# Nanobody variants against a Stress responsive A/B Barrel Domain

The target was a Stress responsive A/B Barrel Domain: MIKHIVMWTLKEKAEGASKKENIAKMKAMLESLEDKIEEIKAFEVGVNYNDSKAAHDLLLYSEFEDKDALARYQVHPDHVKVAEFVRAVTEDRAVVDYQL

The starting nanobody, numbered sequentially along its chain, was: EVQVVESGGGLVQPGGSLRLSCAASGFTSSFRNILLGWYRQAPGNQHERVAIIGGRVATYYPDSVKGRFTISRDNAKNTGYLQMNSLKSEDTAVYYCATEDLYSPRYDNAYWGQGTQVTVSS

The two are predicted to dock like this:
């Protein structure tokens, strides 16, 4: 199993909406992928509750069978559409890809 | 500075073939982490995605071009290609190469070329 973990910080305003509004929309759009992309084996979107200088706003935890499945996920048309919105509303990201 | 330049467009008869090239340079990340896509736009239409390739050769094609178009990449040359076969008049458009760094920490990470014209007419 490949674990694909992403954390984001969002812009204060983007796409005609506040950060809080965009967090909710981004969460919903990411969650919609689980039913559309068969490569996804586990998928969880978490909103940060504890404000700190080290905090990010939103986290994706995801699992894929192997590195090729992760690559197919990344080119999937529904993922690409969601990634366009994510790019528009986020400022920074951190990524960890690992396997046990 | 990232640059993306398309080439290989031109005039071709229906049923003909063209090969487009996308030369990309100036990335700080490994090119294998760069998602490369071909998009097209005919006058009065929105951009249509026609091919995408990831670093591990995973690809996507919409039904409109599947079986006729083939995307490929040469990571050593930082170059992508679109082989277009069995061309039809509805394939007439400006074709754009677009790149996205899948692992960039900042989201100023997508770059588009200026486009290359493909015209299919008898």

Nothing here was measured; a model predicted every structure and every change in binding.

## Trial 1: L35I, Y103F, S104G

L35I, Y103F and S104G gave a large predicted loss, and no reliable complex emerged. The binder's Leu35 had rested on target Val75, while in CDR3, Tyr103 had hydrogen-bonded to target Gln74 and Asp97, and Ser104 to Arg93. Phenylalanine lacks tyrosine's hydroxyl and glycine loosens a loop, so either may have contributed.

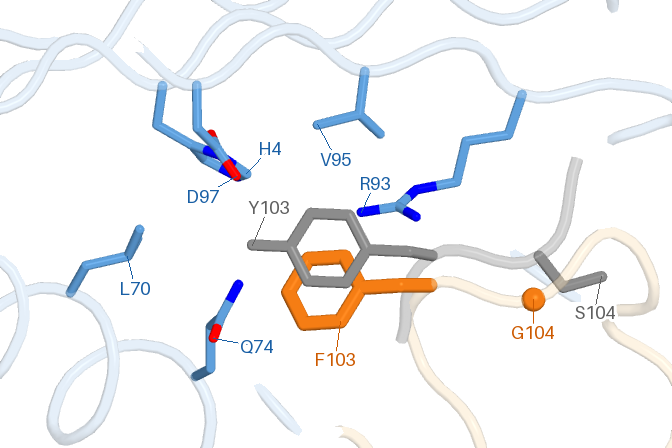
Y103F and S104G near target Gln74, Arg93 and Asp97, with old side chains gray, new ones orange and target residues blue. These views use one predicted model apiece and draw its polar contacts as dashes; the text goes by what most predictions agree on, which may be fewer bonds.

## Trial 2: L35R, R56K, Y107D

With L35R, R56K and Y107D, predicted binding was reduced and the binder's placement became uncertain. Its Arg56 had paired with target Asp68, and its Tyr107 had nestled among target Trp8, Arg87, Thr90 and Arg93. Losing that ring, or putting a charge beside target Val75, plausibly hurt.

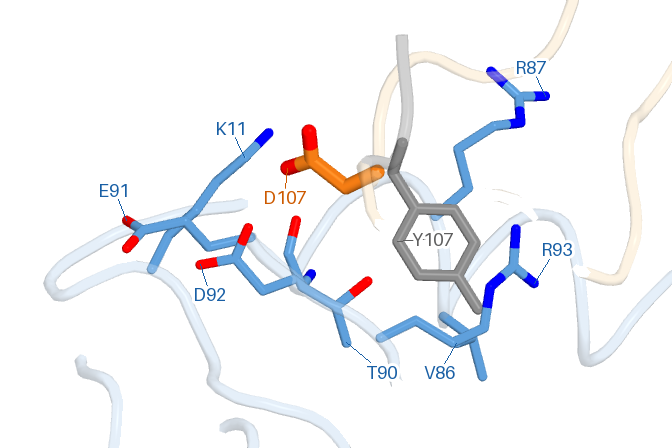
Y107D among target Arg87, Thr90 and Arg93.

## Trial 3: A110R

A110R brought a predicted gain and became the parent for the next trial. In CDR3, alanine had only grazed target Arg87. Arginine lay against it despite their shared charge and reached target Glu84, forming a salt bridge that probably explains the gain. Binder Tyr107 and Asn109 also picked up hydrogen bonds to Arg87, although Leu35 came away from target Val75.

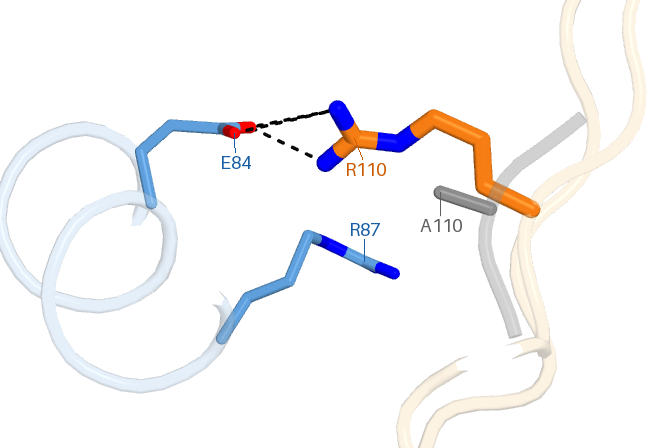
A110R beside target Glu84 and Arg87.

## Trial 4: R106S

The predicted effect of R106S was positive, and it was carried forward. Notice what it gave up: this CDR3 arginine had formed a salt bridge with target Asp92, whereas serine made no lasting contact. The contacts did not explain the gain.

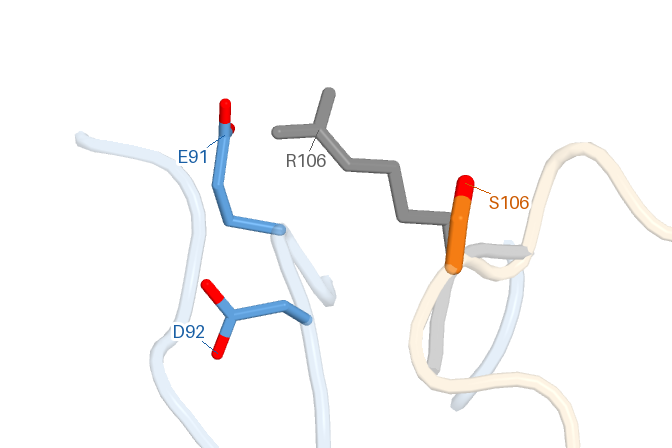
R106S near target Glu91 and Asp92.

## Trial 5: S104Y

S104Y made the modelled interaction much weaker and was dropped. Both serine and tyrosine made a backbone hydrogen bond with target Arg93, so no lost contact accounted for it. Perhaps this part of CDR3 accommodated a bulky ring poorly.

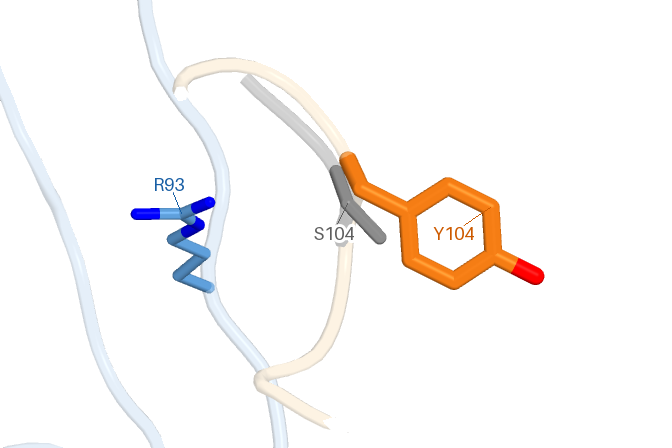
S104Y next to target Arg93.

## Trial 6: D101G, L102I, R110Y

A variant carrying D101G, L102I and R110Y was predicted to bind far worse than the parent, and it could not be placed reliably. Binder Asp101 and Leu102 had made backbone hydrogen bonds with target Arg93, which added flexibility or altered branching could disturb. Tyrosine also could not replace the salt bridge to target Glu84.

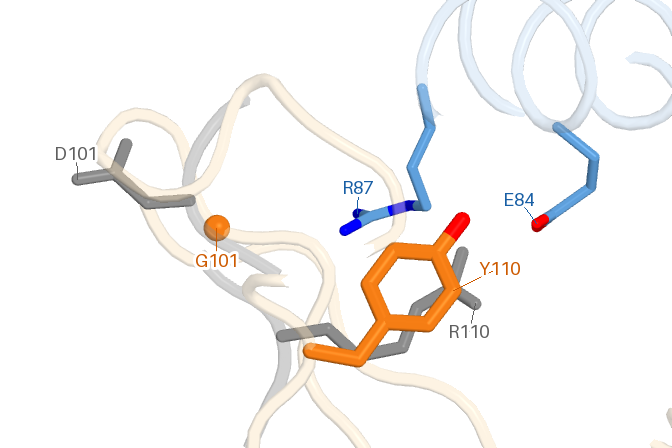
R110Y and D101G, laid onto the parent's pose, with target Glu84 and Arg87.

## Trial 7: Y60I, Y103N, S104E

Y60I, Y103N and S104E sharply reduced predicted binding, leaving no dependable structure. The binder lost the rings that had covered target Pro77, from position 60, and Val95 and Asp97, from position 103. Poorer packing was a plausible cause, though the new charge at 104 could also have mattered.

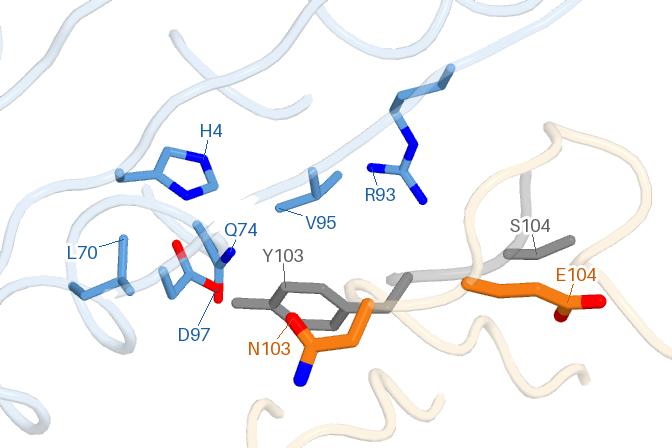
Y103N and S104E near target Arg93, Val95 and Asp97.

## Trial 8: R56Y, Y60F, P105V

Together, R56Y, Y60F and P105V improved predicted binding, giving a new parent. In CDR2, Tyr56 gave up the salt bridge to target Asp68, and Phe60 stayed on target Pro77. In CDR3, Val105 kept the main-chain bond with target Arg93 and added packing on Asp92, while binder Ser104 gained a hydrogen bond to Arg93. Valine favors an extended backbone and may have suited this target strand, but it was not tested alone.

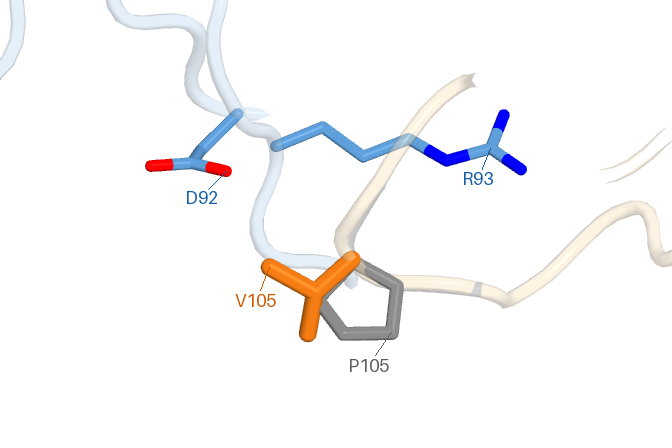
P105V against target Asp92 and Arg93.

## Trial 9: Y56R

The reversal Y56R produced a predicted loss, so tyrosine stayed. Where tyrosine had only brushed the target helix, arginine regained the Asp68 salt bridge and packing on Lys67 and Ala71. Binder Ile52, however, lost its packing on target Val75. These contacts offered no clear explanation.

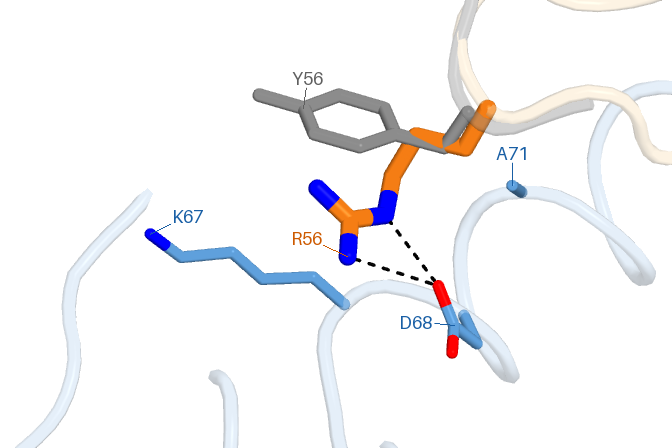
Y56R facing target Lys67, Asp68 and Ala71.

## Trial 10: E100P, D101W, L102Y

For E100P, D101W and L102Y, the predicted effect was strongly negative, with no trustworthy binding geometry. Proline removed the acid that had paired with target Arg87. The two large rings may also have crowded the stretch of CDR3 that had met target Gln74 and Arg93.

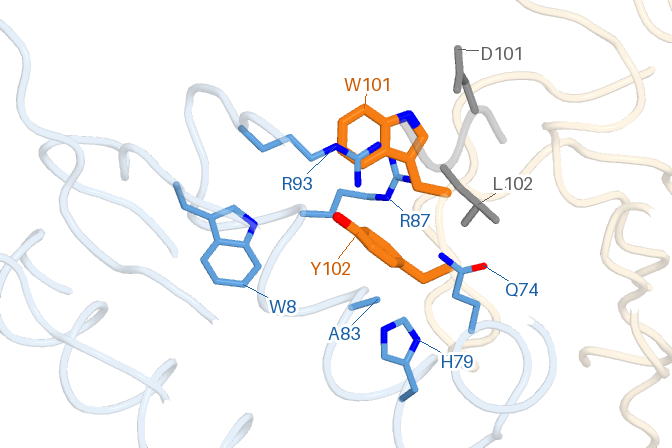
L102Y and D101W, overlaid on the parent's pose, near target Gln74, Arg87 and Arg93.

## Trial 11: F60Y

F60Y left predicted binding essentially unchanged, and the parent was kept. Both rings sat on target Pro77, and tyrosine also touched Val75. The hydroxyl apparently mattered little on this nonpolar patch.

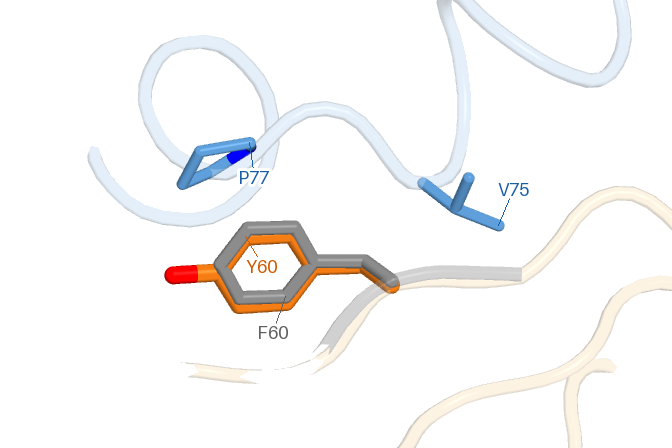
F60Y over target Val75 and Pro77.

## Trial 12: G54W, E100W, V105Y, Y107W

G54W, E100W, V105Y and Y107W led to a large predicted loss and an unresolved interface. Every mutation added bulk, so crowding was a reasonable suspect. The binder also lost Glu100's charge opposite target Arg87, along with the tyrosine that had hydrogen-bonded to target Trp8 and Arg93.

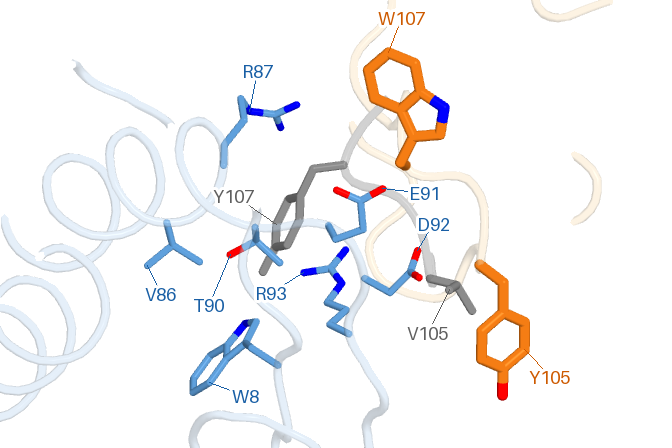
Y107W and V105Y, placed on the parent's pose, with target Trp8, Asp92 and Arg93.

## Trial 13: F60N, V105P, N109D, R110E

The modelled interaction got far weaker with F60N, V105P, N109D and R110E. Binder Asn60 still touched target Pro77, and Asp109 even formed salt bridges with target Arg87 and Arg93. But the binder lost position 105's packing on target Asp92, a hydrogen bond from Ser104 to Arg93, and position 110's bridge to Glu84. The new ion pairs seemingly could not compensate.

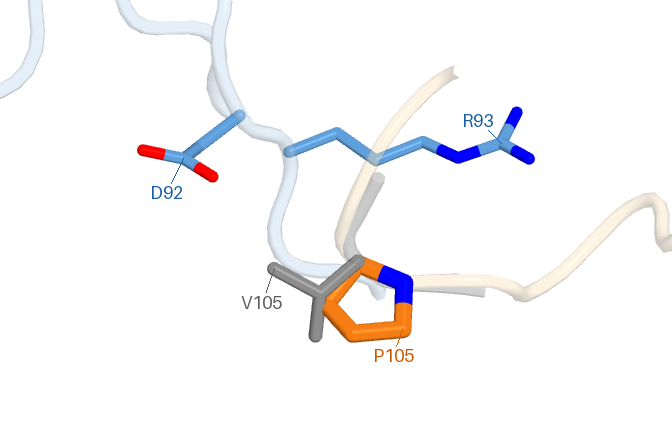
V105P beside target Asp92 and Arg93.

## Trial 14: G54I, Y56G, V105P, R110E

Combining G54I, Y56G, V105P and R110E greatly reduced predicted binding, and the arrangement of the complex was uncertain. Binder positions 54 and 56 had made only glancing contacts. The other two mutations recurred from the previous trial, suggesting, without proving, that the contacts with target Asp92 and Glu84 mattered.

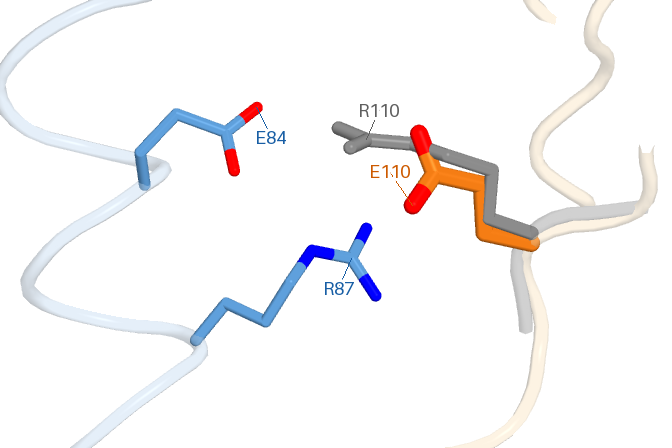
R110E, superposed on the parent's pose, near target Glu84 and Arg87.

## Trial 15: Y56R, V57G, T59A, F60Y

With Y56R, V57G, T59A and F60Y, the nanobody was predicted to bind better and became the parent. Its Arg56 again paired with target Asp68, though its Ile52 and Ala58 lost packing on target Val75 and Ala71, respectively. Recall that Y56R alone was unfavorable and F60Y neutral. That pointed to Gly57 and Ala59, or to the combination. Neither made substantial contact, so they may have acted through the shape of CDR2.

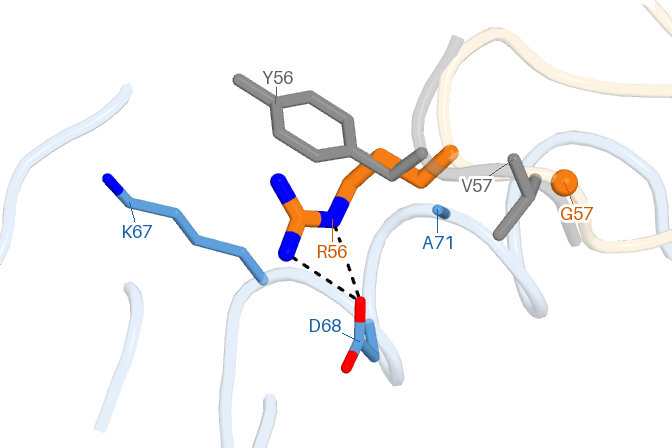
Y56R and V57G by target Lys67, Asp68 and Ala71.

## Trial 16: I52W, A58F, Y60L, Y107E

I52W, A58F, Y60L and Y107E had a strongly negative predicted effect, and no convincing complex formed. Larger residues at binder positions 52 and 58 may have collided with the target around Val75 and Arg72. Glutamate at 107 also removed the ring from target Trp8 and Val86.

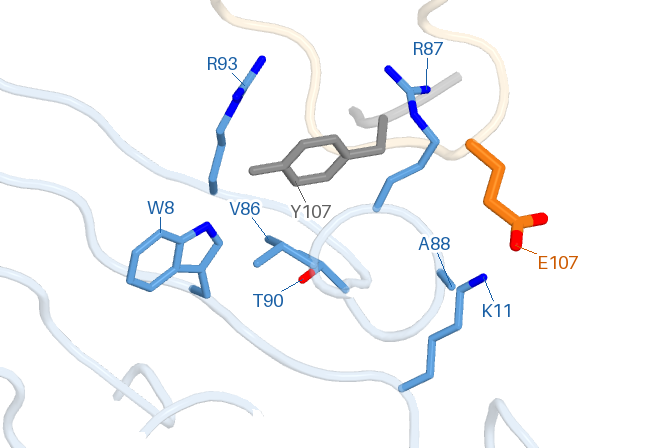
Y107E, laid over the parent's pose, among target Trp8, Val86 and Arg93.

## Trial 17: G54N, Y60A, Y107D

G54N, Y60A and Y107D weakened the modelled interaction, so the parent stood. Binder Asn54 hydrogen-bonded to target Gln74 while Tyr103 lost its own bond there, and Ala60 touched target Val75 instead of Pro77. Binder Asp107 found target Lys11 and Glu91 but no longer met Trp8 or Arg93. The new polar contacts probably did not repay the missing aromatic packing.

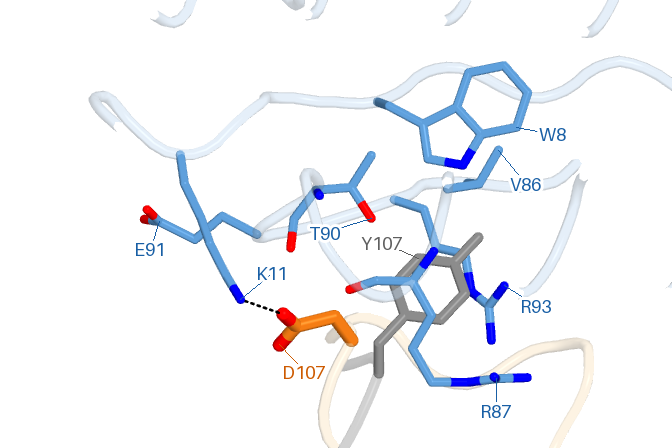
Y107D with target Trp8, Lys11, Glu91 and Arg93.

## What this target wants from a binder

The best design came from trial 15 and was predicted to bind far better than the start. It carried V57G, T59A, P105V, R106S and A110R: EVQVVESGGGLVQPGGSLRLSCAASGFTSSFRNILLGWYRQAPGNQHERVAIIGGRGAAYYPDSVKGRFTISRDNAKNTGYLQMNSLKSEDTAVYYCATEDLYSVSYDNRYWGQGTQVTVSS

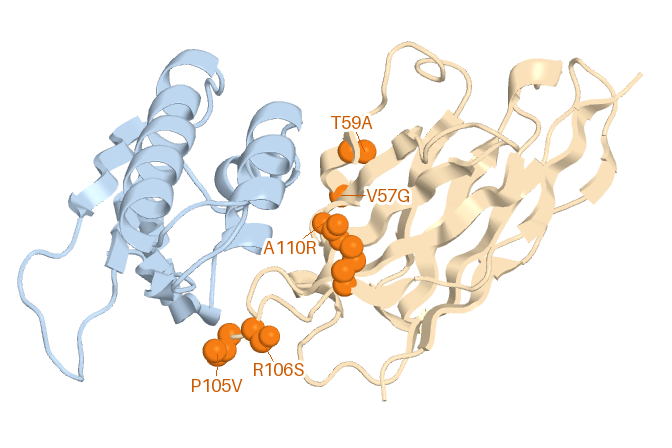
The final complex, with the target pale blue, the binder pale orange and side chains that differ from the start as orange spheres.

The predictions favored a CDR3 that held target Arg93 through backbone hydrogen bonds, with a small serine at 104, valine at 105 and serine rather than arginine at 106. Tyrosines at 103 and 107 supplied both packing and hydrogen bonds, around target Asp97 and Trp8. On the target helix, Arg87 and Glu84 were matched by opposite charges from binder Glu100 and Arg110.

In CDR2, the predictions favored either phenylalanine or tyrosine at 60, over target Pro77, and arginine at 56 when accompanied by small residues at 57 and 59. They argued against a bulky ring at 104. Less decisively, because the mutations came in groups, they also argued against replacing the CDR3 tyrosines, placing an acid at 110 or adding several large aromatics at once.